The target is a family 2 glycosyl transferase from Paenibacillus rigui, or possibly one domain of it. The site combines helices and loops with a little strand, and offers both hydrophobic and charged side chains.

Target sequence: MRDWSRAGVSIIVSTKRPHHFNNILKNYSRQRYRLKELIIILHKNNINLEHYRKKAQRYHQVSVYQMSEKYRLGRCLNYGISKSRYPVIAKFDDDDYYSPYYLSEQVKALYRKKTDVVGKRAYYVYLKPTKKLIIRFPKQRKQFVKFVTGGTLLFKKKLKVRFSPQASLGEDINFLEKCRKRGYKIYSTTPYNYVYLRRNNRSHSWKTSMKYLMKGSKFIKKTAHYRKMTTRKV

The starting design is an 86-residue minibinder: MTRKEKLEIGELYLEKMLEHPNKDAVAVLTKEIAEALAEILRSRPQRPFSNKNRIYKTDDGTEFVAKRFKEDGVTYFYLEELSSEN

Predicted structure:
Amino acid sequence: MRDWSRAGVSIIVSTKRPHHFNNILKNYSRQRYRLKELIIILHKNNINLEHYRKKAQRYHQVSVYQMSEKYRLGRCLNYGISKSRYPVIAKFDDDDYYSPYYLSEQVKALYRKKTDVVGKRAYYVYLKPTKKLIIRFPKQRKQFVKFVTGGTLLFKKKLKVRFSPQASLGEDINFLEKCRKRGYKIYSTTPYNYVYLRRNNRSHSWKTSMKYLMKGSKFIKKTAHYRKMTTRKV
Amino acid sequence: MTRKEKLEIGELYLEKMLEHPNKDAVAVLTKEIAEALAEILRSRPQRPFSNKNRIYKTDDGTEFVAKRFKEDGVTYFYLEELSSEN
Repeated sequence: MRDWSRAGVSIIVSTKRPHHFNNILKNYSRQRYRLKELIIILHKNNINLEHYRKKAQRYHQVSVYQMSEKYRLGRCLNYGISKSRYPVIAKFDDDDYYSPYYLSEQVKALYRKKTDVVGKRAYYVYLKPTKKLIIRFPKQRKQFVKFVTGGTLLFKKKLKVRFSPQASLGEDINFLEKCRKRGYKIYSTTPYNYVYLRRNNRSHSWKTSMKYLMKGSKFIKKTAHYRKMTTRKV
Repeated sequence: MTRKEKLEIGELYLEKMLEHPNKDAVAVLTKEIAEALAEILRSRPQRPFSNKNRIYKTDDGTEFVAKRFKEDGVTYFYLEELSSEN
């Protein structure tokens, strides 16, 4: 039977962009996995915290906290973990898509592969301005890997590794490096059930970052229906 | 860790830095990975030096200055995109 389904999951989201609040709530409420909570860190000064707490009250087990912009992302993530009640931690990004089967897939893998860290190395990217669906690192699925994308990080809370509190960039890479140094294995699941949503930006660094994104990528299809194409009960 | 593995990690950091190329985007690196990242950036410069900071240039002509600082014994590293226009 599914003994992994009795493990509670604490989902941590830190965001500097409160306009993604509804997307965060939708990604949470969409999860078919039942034993879950959501901890939202509003990483921004001068916000109406009670407004967001009232919106969150319509959802089961959602907590909202505020942290000063003087703190960096790693500290905010660790704060969210300190507020967690469940033995499994899931890191969600504020602006991506998580399908109804995402948590079920990741938690199942955590326990079935007898590992402390899971994520997705093979993963879908949707380029919103051009409606193009691509897949990154498509062969690095259903195997142990060196890295997983940070929006798919899921691990046991008892892990002896936390985010670097001083990091605001590459906090996921740093976390995974510490995991590997301690001998923790990192398992990459299927590319399904998560989509990195890439939006338009006109900066030069954006254009260069697109070249990096395309390294190791394969074009799938131009489509409006990326959610259906990437959702699988696994 | 092999040299290939260090360079792979350095490339992951560079990708992140290009998405968020400002002073508030701070990576925490080990010395080994900071050296690998510096090697990656050095392999691309069109204009390797400016004043006290090293300028890095990507294939598409985007210019960055690499800045670093220490806090509590930890070296922090970030790329700041140079404005193409003032």

All structures and binding outcomes here are computational predictions, and none has been measured. Each trial mutates the binder and compares it with the parent sequence, the best design up to that point.

## Trial 1

What does L29E+T30D do to the starting design?

Predicted binding is stronger, and this becomes the parent sequence. Neither loop residue had a steady target contact before. Now E29 hydrogen-bonds to the target's S164 and N174, while D30 forms a salt bridge with its K181, despite lying near its acidic E177. The pose shifts, and the binder's I33 settles against that same glutamate. The new polar contacts plausibly outweigh the backbone hydrogen bonds lost elsewhere, though neither mutation can be credited alone.

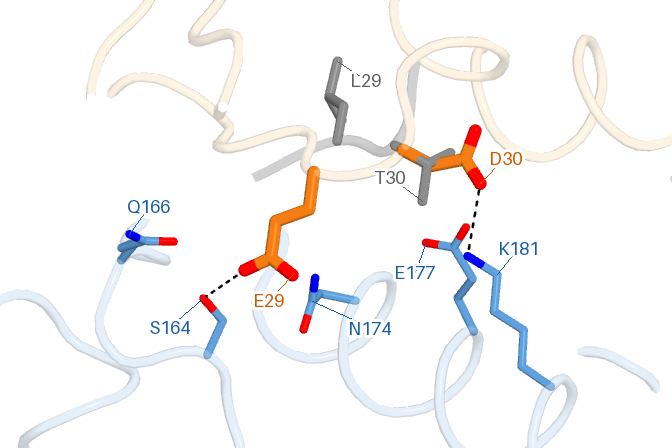
L29E+T30D near the target's S164, N174, E177 and K181, with old side chains in gray, new ones in orange and target residues in blue. Here and below, any dashes link polar atoms that lie close in one sampled model; the text goes by what most predictions agree on, which may be fewer bonds.

## Trial 2

How does L12A+E29A+D30L fare?

It ranks far lower, and no reliable binding arrangement emerges. In the parent sequence, L12 on the first helix rests against the target's F147 and I173. Alanine offers much less hydrophobic surface there, and the two loop mutations remove the carboxylates that engage the target's S164, N174 and K181. Any of these losses could matter.

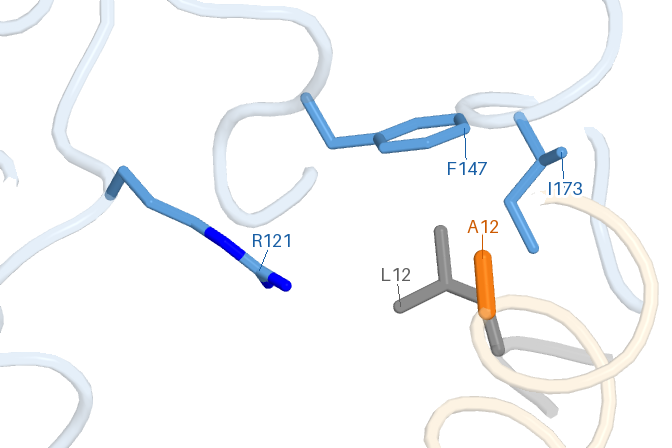
L12A beside the target's R121, F147 and I173.

## Trial 3

What is the effect of A25P+F64Y?

Predicted affinity is about the same, so the parent sequence stays. Loop position 25 only grazes the target's S168 and L169, as either alanine or proline. F64, on the third strand, lies against the target's S205 and T208, whereas tyrosine makes no lasting contact. That packing seems to contribute little in this pose.

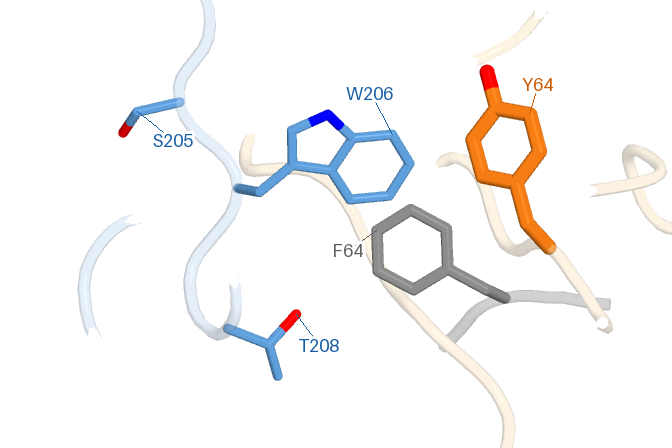
F64Y with the target's S205, W206 and T208.

## Trial 4

What happens with K16W+Y56N+E81Q?

Predicted binding is much weaker, and the complex cannot be modelled with confidence. K16, on the first helix, lays its chain along the target's L169, G170 and I173 and pairs its charge with D172. Tryptophan is bulky and cannot form that salt bridge, a likely cost. However, the binder's E81 touches the target's H204, and Y56, though without a steady target contact, may support the binder's fold.

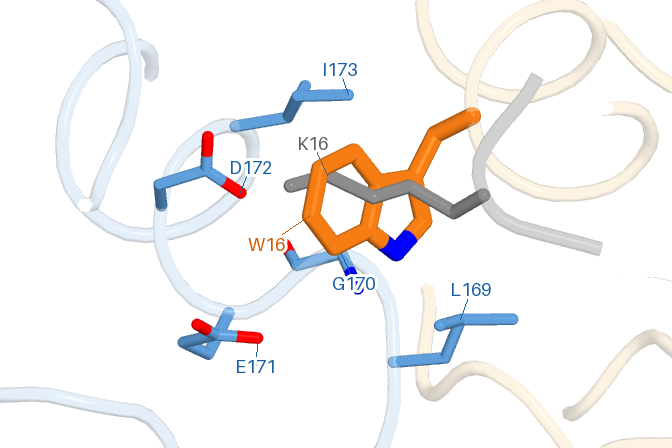
K16W among the target's L169, G170, D172 and I173.

## Trial 5

Where does Y13Q+V74Q rank?

It falls far below the parent sequence, with no dependable pose. Y13 on the first helix covers the target's G170 and I173, and V74 on the fourth strand meets its Q166. Flexible, polar glutamine may be a poor substitute for either packing surface.

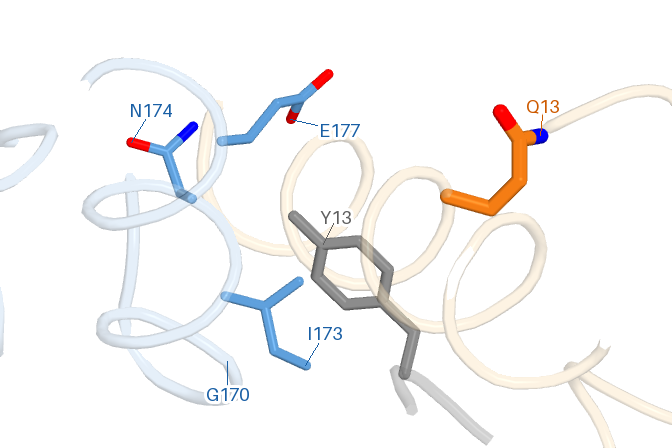
Y13Q, overlaid on the earlier design's pose, near the target's G170, I173, N174 and E177.

## Trial 6

How does K16R+E81Y compare?

The pair is computed to be unfavorable. Arginine keeps the lysine's packing and its salt bridge to the target's D172, so the contacts at position 16 do not explain the drop. Tyrosine at 81 loses touch with the target's H204. Elsewhere some contacts form and others break, including the hydrogen bond from the binder's E29 to the target's N174.

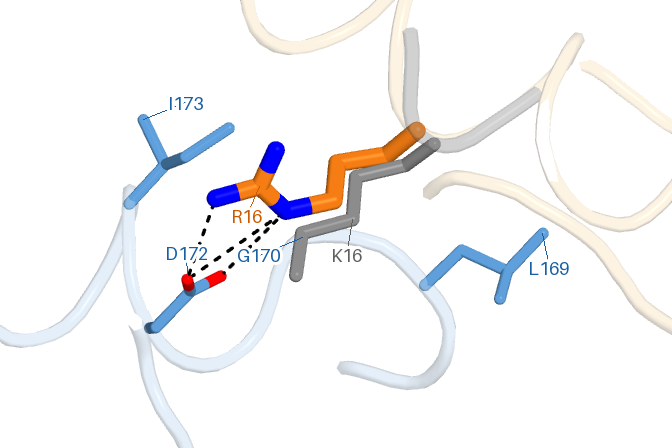
K16R alongside the target's L169, G170, D172 and I173.

## Trial 7

What comes of E15R+D59E+Y76R?

The combination is predicted to boost binding, and all three mutations carry forward. On the first helix, position 15 gives up a salt bridge with the target's R136, but the arginine lies against F137 and hydrogen-bonds to the backbone of K215. On the fourth strand, R76 trades tyrosine's hydrogen bond and packing with the target's R72 for hydrogen bonds to Q166, including its backbone. Position 59 has no steady contact before or after.

Both new arginines sit near target arginines, so their reach and hydrogen bonding may offset some repulsion. The binder's D72 also gains a salt bridge with the target's R72, and the binder's T58 engages the target's Y212.

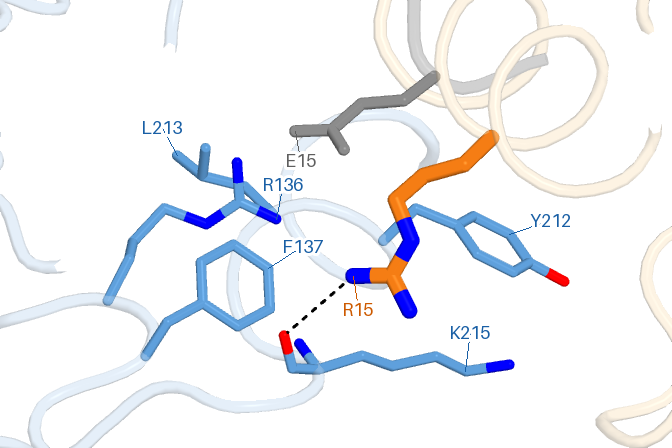
E15R with the target's R136, F137, Y212 and K215.

## Trial 8

What does E29S+E71I do?

Predicted affinity is much lower, and the binder finds no convincing placement. Serine can hydrogen-bond, but it may be too short to span the target's S164 and N174 as E29 does. Isoleucine on the third strand also removes the charge that pairs the binder's E71 with the target's R72.

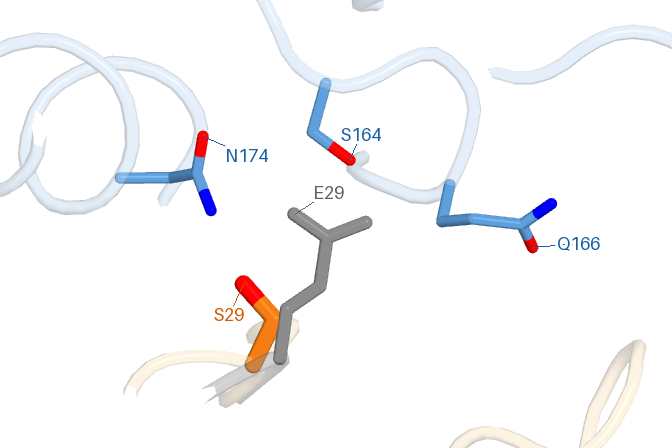
E29S, superimposed on the earlier design's pose, by the target's S164, Q166 and N174.

## Trial 9

How does the binder respond to E19D+A27Q+E29F?

It ranks far lower, and its pose shifts. E19, on the first helix, forms a salt bridge with the target's R136 and leans on Y212; the shorter aspartate keeps neither contact. Position 27 loses its packing on the target's Q166, and phenylalanine at 29 merely brushes N174, with no side-chain hydrogen bonds to offer. Both the reach and the polarity of the glutamates probably count.

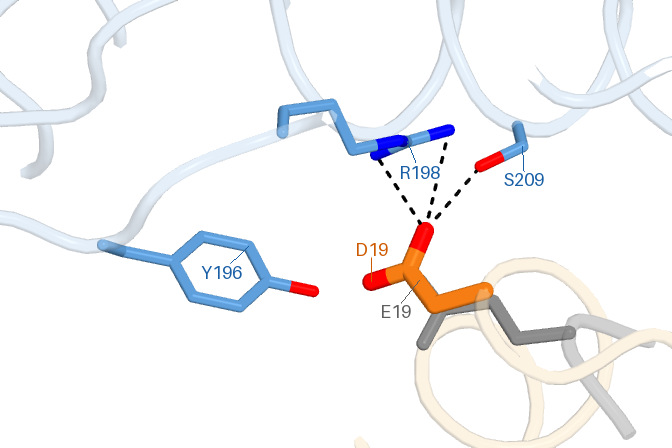
E19D, with the old binder placed on the new pose, near the target's Y196, R198 and S209.

## Trial 10

What is the result of P21D+K57F?

Predicted binding is stronger, making this the new parent sequence. P21, in the loop after the first helix, rested on the target's S205 and S209. Aspartate instead packs and forms a salt bridge with the target's R198, and its backbone hydrogen-bonds to S205. The backbone of the binder's E19 now bonds to that arginine too. Position 57 has no steady target contact either way, so D21 is the likelier contributor, although it is not tested alone.

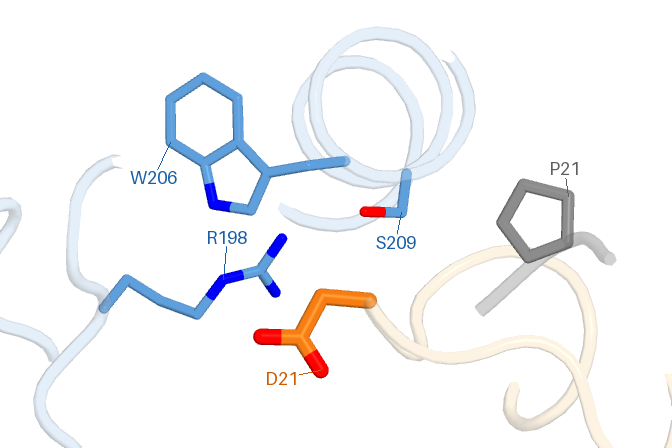
P21D, with the old binder overlaid on the new pose, beside the target's R198, W206 and S209.

## Trial 11

How does E5M+Y13L turn out?

It is predicted to diminish binding. In this parent sequence, Y13 both packs against the target's I173 and hydrogen-bonds to its E177. Leucine preserves only the packing. Methionine at 5, early in the first helix, makes fuller contact with the target's R180 than glutamate did, but that gain appears not to make up for the missing hydroxyl.

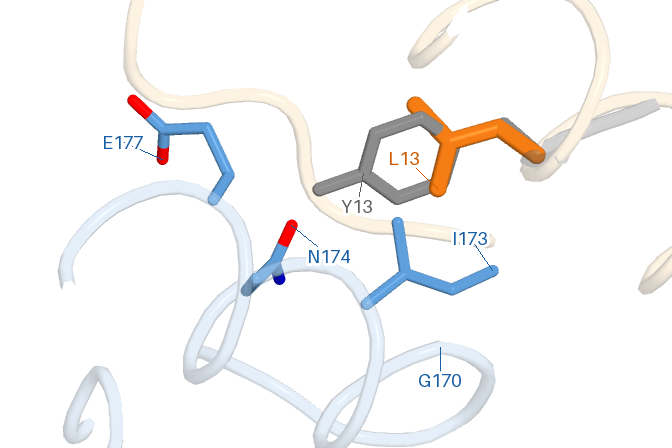
Y13L next to the target's G170, I173, N174 and E177.

## Trial 12

What follows from E8Q+L12M?

Predicted affinity is lower. E8, on the first helix, forms salt bridges with the target's K146 and R180, while neutral glutamine holds no steady contact. Methionine at 12 still meets the target's F147 and I173. The lost charge is the more visible explanation, though methionine may also fit less well.

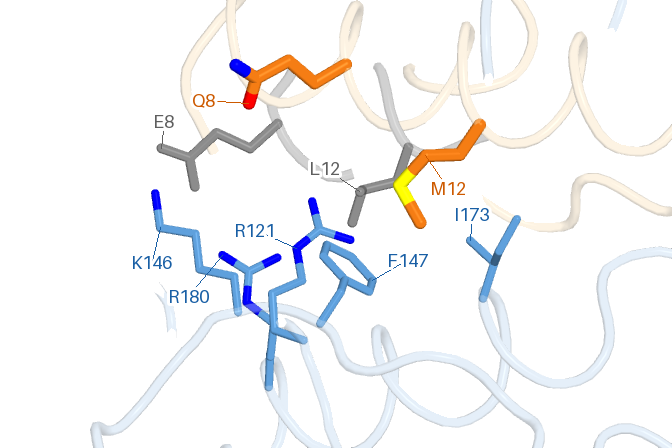
E8Q+L12M with the target's K146, F147, I173 and R180.

## Trial 13

Where does L12V+V74S land?

This variant ranks far lower. The pose shifts so that position 12 leaves the target's F147 and I173 for its Y212 and K215, and serine at 74 loses the packing on the target's Q166. Valine is shorter than leucine and less suited to a helix, which may loosen this part of the interface.

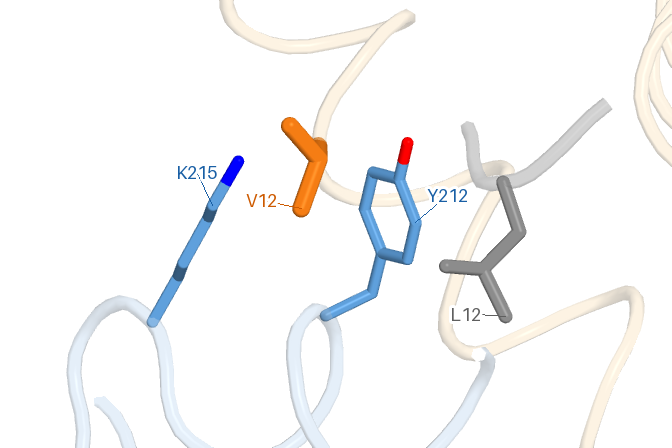
L12V, with the old binder set on the new pose, near the target's Y212 and K215.

## Trial 14

What effect does L12Y+L18W have?

It is computed to be strongly unfavorable. Y12 still touches the target's F147 and I173. Further along the helix, W18 keeps leucine's contact with the target's Y212, adds T208 and bonds through its backbone to S209. These local contacts do not explain the loss. The pose shifts, however, and the binder's M1 and I33 lose their packing, suggesting that the larger rings displace the binder.

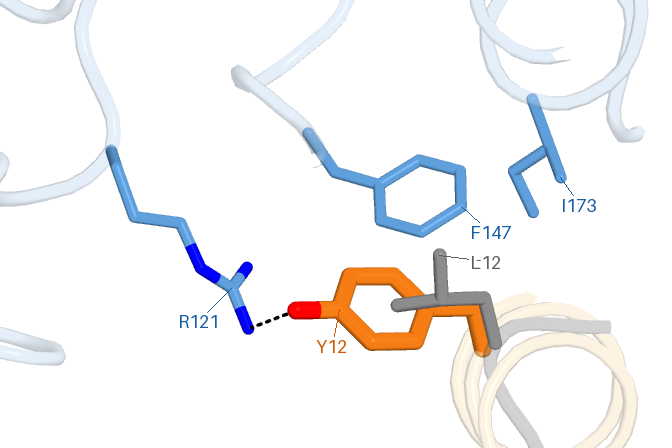
L12Y against the target's R121, F147 and I173.

## Trial 15

How does E19S+F64D perform?

Predicted binding is much weaker. Serine loses E19's salt bridge with the target's R136, its backbone bond to R198 and its packing on Y212 and L213. F64 also rests on the target's Y212 in this parent sequence, a contact that aspartate does not keep. The binder's D21 parts from the target's R198 as well, so these neighboring contacts may depend on one another.

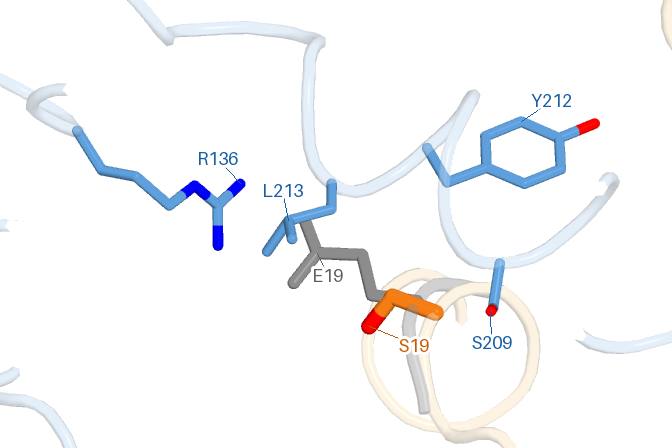
E19S near the target's R136, S209, Y212 and L213.

## Trial 16

What happens with R15S+A27Y+V74T?

Predicted affinity is far lower. Tyrosine at 27, on the first strand, gains packing on the target's S164, Q166 and A167 and a backbone hydrogen bond with L169. But serine at 15 loses the target's F137, threonine at 74 loses its Q166, and the binder's E19 slips off the target's R198 and Y212. These losses may outweigh the gain, or the tyrosine may help cause them.

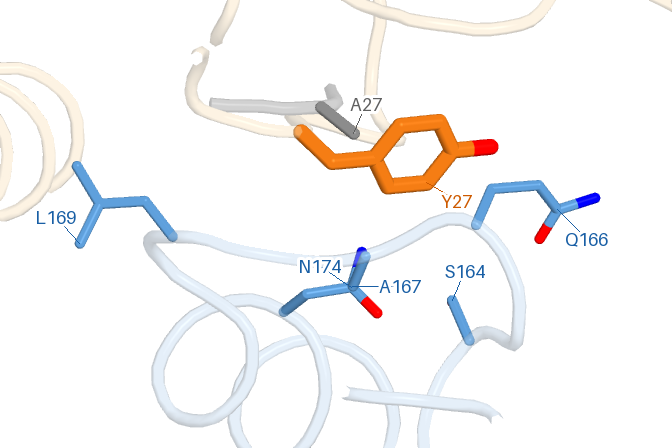
A27Y beside the target's S164, Q166, A167 and L169.

## Trial 17

How does E5Q+Y13V compare?

It ranks lower. Position 5 goes from glancing contact with the target's R180 to no steady contact. Valine at 13, like leucine earlier, keeps the packing on the target's I173 but cannot hydrogen-bond to its E177, again suggesting a role for tyrosine's hydroxyl. The binder's L12 also loses contact with the target's I173.

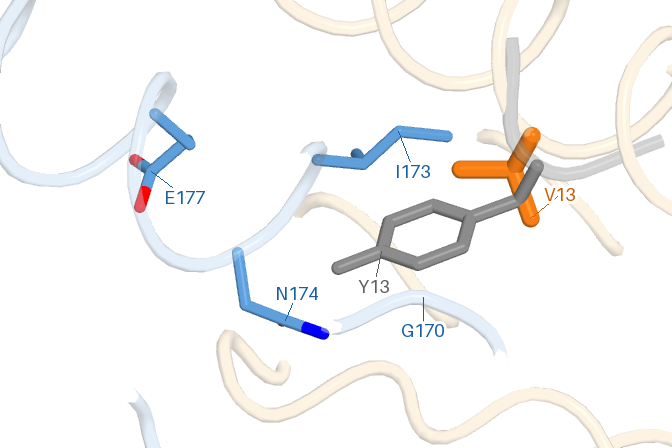
Y13V with the target's G170, I173, N174 and E177.

## Trial 18

What does I9A+Y13D do?

It is predicted to diminish binding sharply, and the binder adopts a different pose. I9, on the first helix, packed against the target's F147 and E177; now both mutated positions lie by its Y212. Alanine removes hydrophobic bulk, and in the old pose aspartate would bring a negative charge toward the target's E177. Either could drive the move.

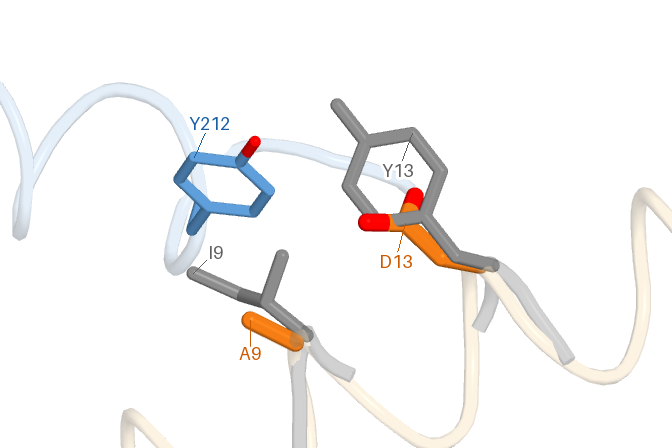
I9A+Y13D, with the old binder superimposed on the new pose, by the target's Y212.

## What the predictions favor

The best design comes from trial 10 and carries E15R+P21D+L29E+T30D+K57F+D59E+Y76R. It ranks far above the starting design, and its interface is predicted with confidence.

Final sequence: MTRKEKLEIGELYLRKMLEHDNKDAVAVEDKEIAEALAEILRSRPQRPFSNKNRIYFTEDGTEFVAKRFKEDGVTRFYLEELSSEN

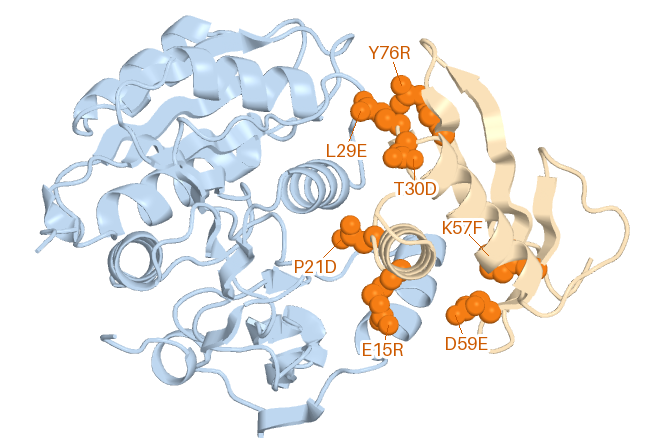
The final complex, with the target in pale blue, the binder in pale orange and the side chains that differ from the start as orange spheres.

Because every trial combines mutations, the preferences at single positions are inferences. The predictions favor a first helix that covers the target's F147 and I173 with medium-sized hydrophobic residues, I9 and L12. Position 13 appears to need a ring for packing and a hydroxyl for the target's E177, and position 16 a long, positive side chain for its D172, with lysine the best seen.

Around this core, the models favor acidic binder residues facing basic target residues: E8 with K146 and R180, E19 with R136, D21 with R198, D30 with K181, and E71 and D72 with R72. The binder's E29 supplies a long polar link to the target's S164 and N174. Its L18, E19 and F64 gather around the target's Y212, while V74 and R76 hold the target's Q166. Arginines at 15 and 76 seem acceptable near like charges, perhaps because they also pack or hydrogen-bond.

The predictions argue against shrinking or enlarging the core side chains, shortening the glutamates at 19 and 29, removing paired charges, and making position 74 polar. Extra contact at one position is no guarantee of higher predicted affinity, especially when contacts elsewhere are lost.